# Nanobody design against the trigger factor PPIase domain

The target was the FKBP-type PPIase domain of trigger factor from Mycoplasmoides gallisepticum.

Target sequence: GDIAFLDFSGEIDNKAFEGGKAKNYELEIGSNSFIPGFEDQMVGMKVGEKRDLNLTFPKDYHEKTYAGKPVLFKVKLNSIKEVQLP

Starting nanobody, numbered sequentially along the chain: QVKLQESGGGLVQPGGSLRLSCASSVPVSRIMDLGWYRQAPGKQRELVAGIMGRVIIHYADSVKGRFTISRDDAKNTVFLQMNSLTTEDTAVYYCNALLRVRGRTVPYWGQGTQVTVSS

Computed backbone of the complex, before any changes:
């Protein structure tokens, strides 16, 4: 459905990691196109809100240095674009 | 039904470059992880490069600095730019997509495209 535009930064073991930071990242809500649980923990966020999301990379993720690791994403919701009804 | 179609393979001399493309029948913006795998004769299929979302990128050590994965959401296409090719890169290259379907991660594979590096 709706499109969320986010800033985020991610940390594993209190350290930033490659690919863990983005500005105005476009995420379609309901797509499940990023780390599992990311959208679930965004539930109830308001535009302008900052929230820390505590997630875990899948244990079977193909990058072993991330697989099964807890990750902290510090997220700011910049805007939401609603899907226009026909 | 997700369908993936690779293109861009062929014969190239060592030191040369190729760019592989993978067209997706579904929006790549709805795919959790897109990747390229390869299989050389007599070897197991191995991960070459992967991208989760648009930002989390991984490369096999053997291709770091030579290969680049990217995606173009407007074209529903994922790419693999392969530079400085060696004979060890000869393989069938497969596009892979991982989707979350009813709480499960479901893989989809393309048919593969042959890359042959030979003088």
């Amino acid at each position: 459905g709706d499109i969320a535009f986010l800033d985020f930064s991610g940390e594993i073991d209190n350290k930033a990691f490659e690919g863990g930071k983005a500005k105005n990242y476009e995420l379609e809500i309901g797509s499940n196109s990023f780390i599992p649980g990311f959208e679930d923990q965004m539930v109830g966020m308001k535009v302008g809100e900052k929230r820390d999301l505590n997630l875990t990379f899948p244990k079977d993720y193909h990058e072993k240095t991330y697989a099964g690791k807890p990750v902290l994403f510090k997220v700011k919701l910049n805007s939401i674009k609603e899907v226009q009804l026909p | 039904q997700v369908k993936l179609q690779e293109s861009g393979g062929g014969l190239v001399q060592p030191g040369g470059s190729l760019r592989l493309s993978c067209a997706s029948s579904v929006p790549v913006s709805r795919i959790m992880d897109l990747g390229w795998y390869r299989q050389a004769p007599g070897k197991q299929r191995e991960l070459v490069a992967g991208i989760m979302g648009r930002v989390i990128i991984h490369y096999a050590d053997s291709v770091k600095g030579r290969f680049t994965i990217s995606r173009d959401d407007a074209k529903n296409t994922v790419f693999l730019q392969m530079n400085s090719l060696t004979t060890e890169d000869t393989a069938v290259y497969y596009c892979n997509a991982l989707l979350r379907v009813r709480g499960r991660t479901v893989p989809y594979w393309g048919q593969g495209t042959q890359v042959t590096v030979s003088s």

All structures and binding outcomes here were predicted by computation, and none was measured in an experiment.

Step 1. The binder mutations G53L and R54I were made in CDR2. G53 had only grazed target Y25, S33 and F34, while R54 had rested against target Y25 and made hydrogen bonds to it and to the E26 backbone. Predicted binding was reduced, and the starting design remained the baseline. The variant could not be placed reliably on the target, but leucine may have been too large for the space around the glycine.

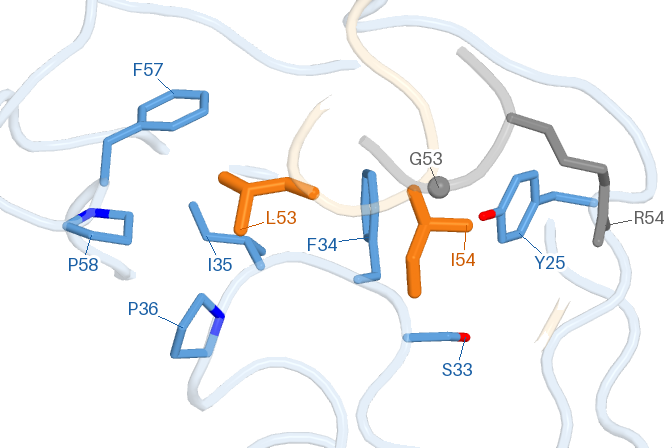
G53L and R54I overlaid on the baseline pose near target Y25, S33 and F34, with old side chains in gray, new ones in orange and target residues in blue. Throughout, dashed lines are the polar contacts of just the one model drawn; the description keeps to bonds found in a majority of the models.

Step 2. R54L and V55P replaced the same arginine and its neighbor, a valine that had touched target G19, Y25 and F34. The pair reduced predicted binding and was dropped. No dependable pose emerged. Proline lacks a backbone NH and restricts the chain, so at position 55 it may have distorted the stretch beside target Y25.

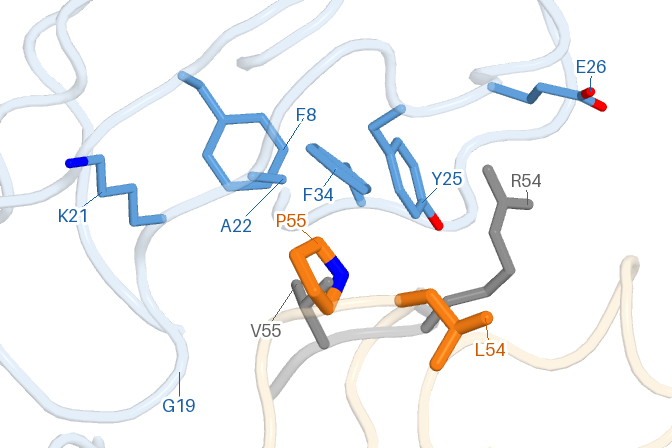
R54L and V55P with target G19, Y25, E26 and F34.

Step 3. G53Q alone put glutamine in place of the glycine lying near target Y25, S33 and F34. Predicted binding was reduced, so glycine stayed. Although the new contacts were uncertain, this single mutation suggested that position 53 needed either glycine's small size or its backbone flexibility.

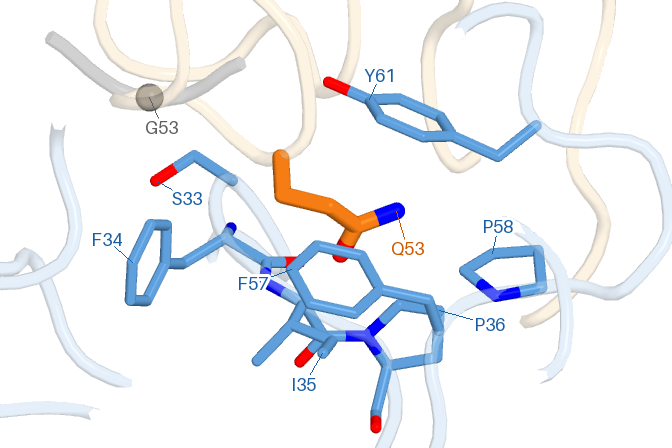
G53Q overlaid on the baseline pose near target S33, F34 and I35.

Step 4. R54F was combined with I56R. R54 had lain along target Y25, and I56 had sat among target F17, F34, F57 and Y66. With predicted binding reduced, neither mutation was kept. The model settled on no clear arrangement. Burying a charge among aromatic rings was a plausible cost, though its effect could not be separated from that of R54F.

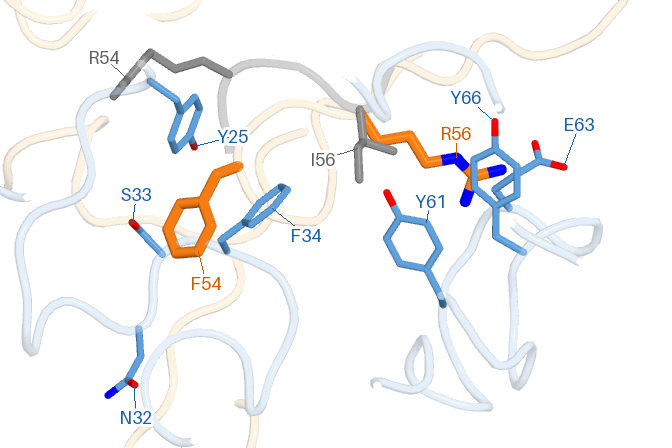
R54F and I56R overlaid on the baseline pose near target Y25, F34 and Y66.

Step 5. S29A removed the hydroxyl from a CDR1 serine whose backbone had hydrogen-bonded to target S33. Predicted binding was essentially unchanged, and the baseline kept serine. A29 made the same bond, which probably explained why the side chain mattered little.

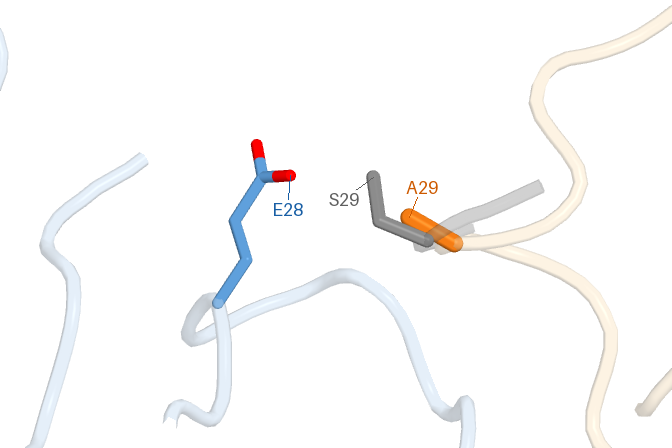
S29A with target E28.

Step 6. D33H changed the CDR1 aspartate that had leaned against target H62. The result was reduced predicted binding, and the mutation was discarded. There was no trustworthy pose to inspect, but a bulkier ring may have crowded the target histidine.

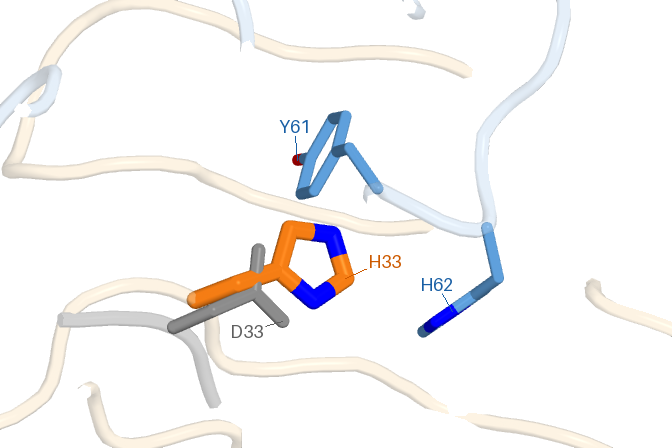
D33H with target Y61 and H62.

Step 7. M32K and G50R added positive charge to CDR1 and CDR2. M32 had contacted target P36, and G50 had just reached target H62. Predicted binding was reduced, leaving the baseline as it was. The variant's placement was unresolved. Lysine may have suited the nonpolar proline poorly, or arginine may have lacked room.

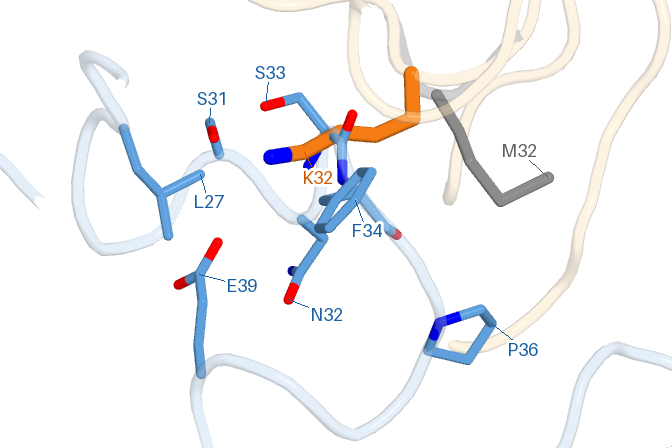
M32K overlaid on the baseline pose near target F34 and P36.

Step 8. R54P and V55S replaced the arginine bonded to target Y25 and E26 and the valine touching target G19, Y25 and F34. Predicted binding stayed about the same, and the pair was not adopted. P54 lay against target F8 and Y25, while S55 hydrogen-bonded to the target G19 backbone. These contacts appeared to offset those lost, so neither original side chain was indispensable.

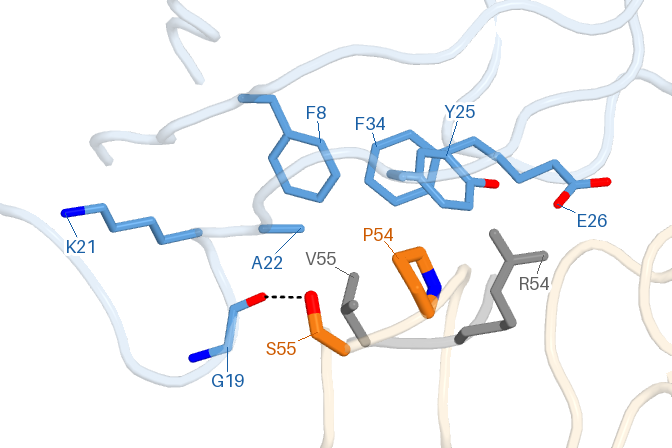
R54P and V55S with target F8, G19 and Y25.

Step 9. R30K was paired with G53R. R30 had formed a salt bridge with target E28, and G53 had skimmed target Y25, S33 and F34. This reduced predicted binding, and both were set aside. No reliable complex was obtained. Since lysine preserved the charge at position 30, the loss of glycine was the likelier cause, in line with step 3.

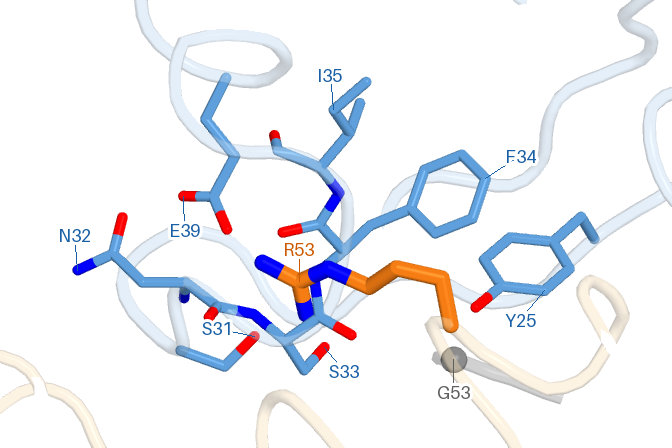
G53R overlaid on the baseline pose near target Y25, S33 and F34.

Step 10. R30H and R100Y exchanged arginines for rings. R30 had paired with target E28, and R100 in CDR3 had touched target N32. Predicted binding improved, and this variant became the baseline. H30 hydrogen-bonded to target E28 and contacted S31, while Y100 lay against target P36. Elsewhere in CDR3, L98 reached target Y61, and T105 met target P58 and hydrogen-bonded to D60. Aromatic rings stack well on proline, so tyrosine may have helped seat the loop, but neither mutation was tested alone.

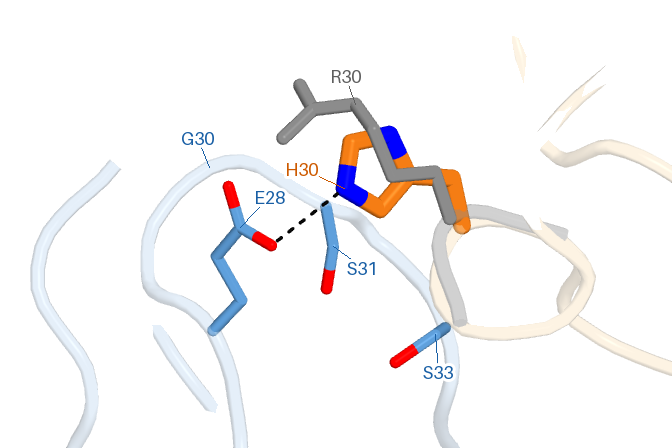
R30H with target E28 and S31.

Step 11. I31S and I56E made two isoleucines polar. I31 had made only marginal contact with target S33, whereas I56 had nestled among target F17, F34, F57 and Y66. Predicted binding was greatly reduced, and the step 10 baseline stood. The variant found no convincing pose. The likely reason was the cost of stripping water from a glutamate in an aromatic patch.

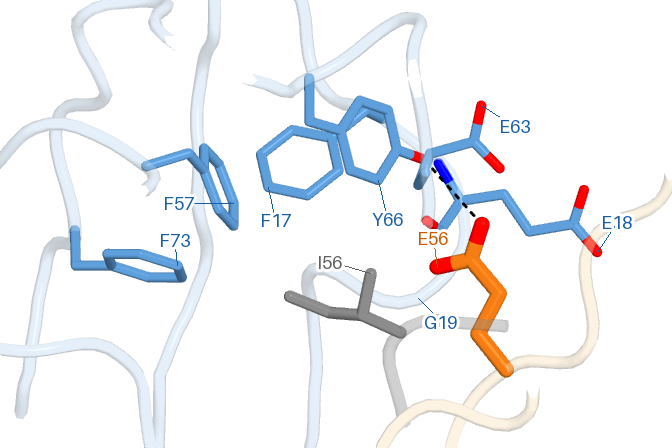
I56E with target F17, F57 and Y66.

Step 12. H30N and I56G altered the histidine bonded to target E28 and the isoleucine in that same aromatic patch. A large reduction in predicted binding followed, and the pair was rejected. New contacts could not be assigned. Glycine would have left the patch unfilled, suggesting a need for nonpolar bulk at position 56, although H30N may have contributed.

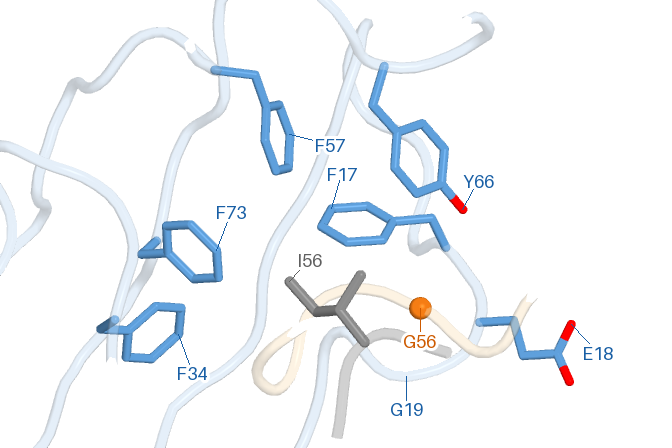
I56G with target F17, F34, F57 and Y66.

Step 13. D33A was made together with R54K. In the current baseline, D33 had touched and hydrogen-bonded to target Y61 and H62, and R54 had done likewise with target Y25 and E26. Predicted binding was greatly improved, and both mutations were carried forward. K54 retained the hydrogen bonds, but A33 only brushed its target neighbors. Binder V55 also lost target F34, and binder I56 lost target F57 and Y66. The contacts therefore did not explain the gain. Possibly a small neutral residue fitted beside target Y61 and H62 more easily than aspartate or histidine.

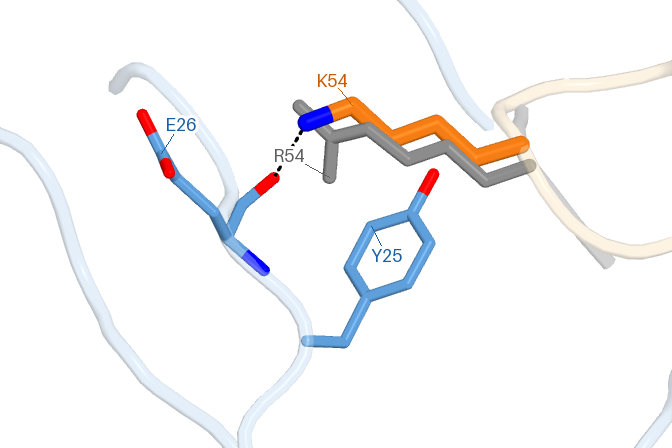
R54K with target Y25 and E26.

Step 14. I31V and T105G trimmed side chains in CDR1 and CDR3. I31 had lightly touched target N32 and S33, and T105 had rested on target D60. Predicted binding was sharply reduced, so the step 13 baseline was retained. V31 made the same faint contacts, while G105 hardly reached target D60. Binder K54 lost its bond to the target E26 backbone, and binder H58 gained contact with target H62. Glycine may have loosened CDR3, though an effect of I31V on CDR1 could not be excluded.

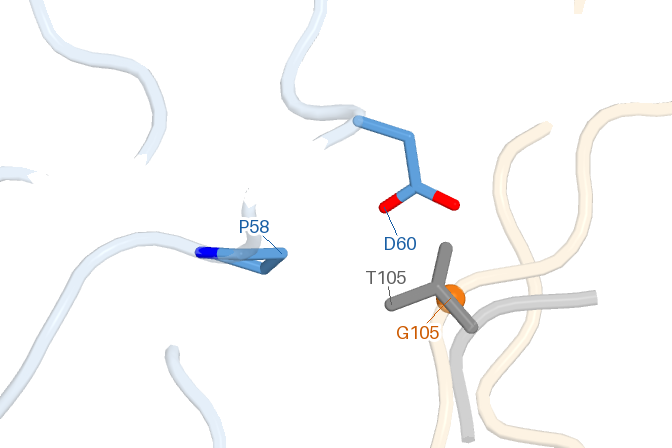
T105G with target P58 and D60.

Step 15. K54V and V55Q replaced the lysine bonded to target Y25 and E26 and the valine set against target F8, G19 and Y25. Predicted binding was reduced, and the baseline did not change. V54 held on to target Y25 but lost E26. Q55 hydrogen-bonded to the backbone of target G19 and K21 but gave up F8 and Y25. The new polar bonds apparently did not repay those losses.

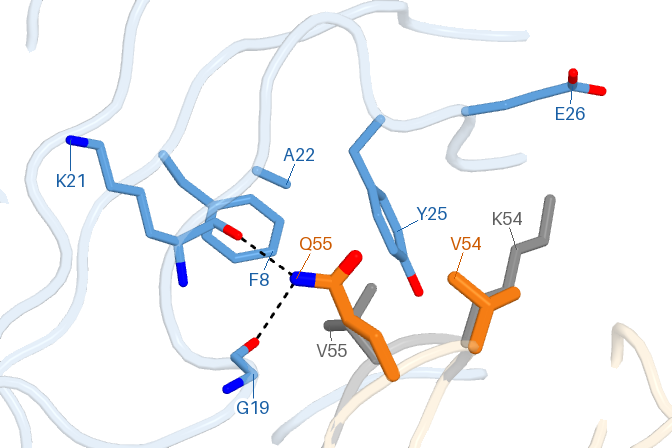
K54V and V55Q with target G19, K21, Y25 and E26.

Step 16. M52N and Y100N introduced asparagine in CDR2 and CDR3. M52 had fitted among target F34, I35, F57 and Y61, and Y100 had covered target P36. These mutations reduced predicted binding by a wide margin and were dropped. The binder could no longer be positioned with confidence. Short polar amides were probably poor partners for these nonpolar surfaces, but the share of each was unknown.

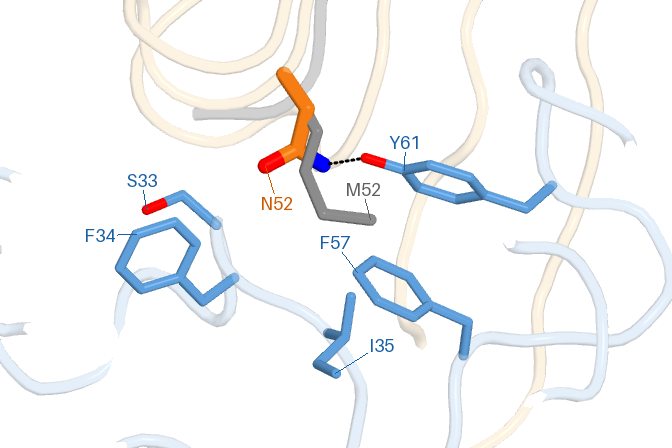
M52N with target F34, I35, F57 and Y61.

Step 17. P107H changed a CDR3 proline that had made no consistent contact with the target. Predicted binding improved, and the mutation joined the baseline. H107 lay against target D60 and hydrogen-bonded to its side chain and backbone. Binder M32 gained contact with target F34 and binder L98 with target Y61, while T105 shifted its packing from target D60 to P58. Histidine can donate hydrogen bonds where proline cannot, which likely anchored this end of the loop.

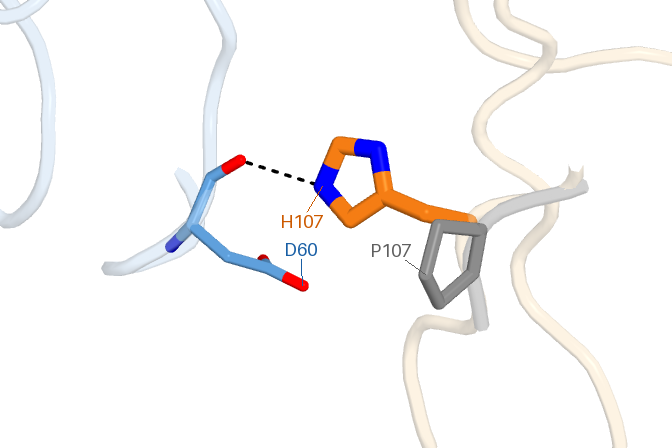
P107H with target D60.

The best design overall came from step 17 and carried R30H, D33A, R54K, R100Y and P107H. Its predicted binding was greatly improved over the start, and its interface was modelled with confidence.

Final sequence: QVKLQESGGGLVQPGGSLRLSCASSVPVSHIMALGWYRQAPGKQRELVAGIMGKVIIHYADSVKGRFTISRDDAKNTVFLQMNSLTTEDTAVYYCNALLYVRGRTVHYWGQGTQVTVSS

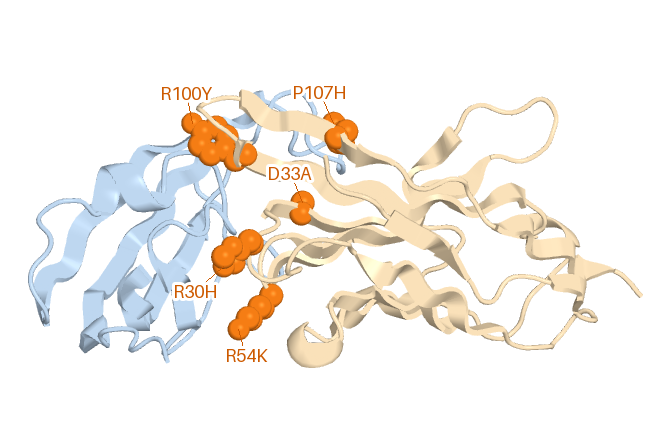
The whole final complex, with the target in pale blue, the binder in pale orange and side chains that differ from the start as orange spheres.

For this target, the predictions favored a nonpolar CDR2 core, with M52 against target F34, I35, F57 and Y61, V55 against target F8 and Y25, and I56 against target F17, G19 and F34. Binder K54 lay along target Y25 and bonded to it through the backbone. Around that core, large nonpolar or aromatic side chains at binder positions 32 and 100 covered target P36, binder H58 and L98 met target Y61, and framework L47 met target H62. Hydrogen-bonding side chains suited the target's acidic residues, with H30 at target E28 and T105 and H107 at target D60. The predictions also favored glycine at binder position 53 and, alongside R54K, alanine at 33. They disfavored larger residues at 53 and histidine at 33. On the weaker evidence of paired mutations, they also disfavored charge at 32, 50 or 56, short polar residues at 52 or 100, proline or glutamine at 55, and glycine at 56 or 105.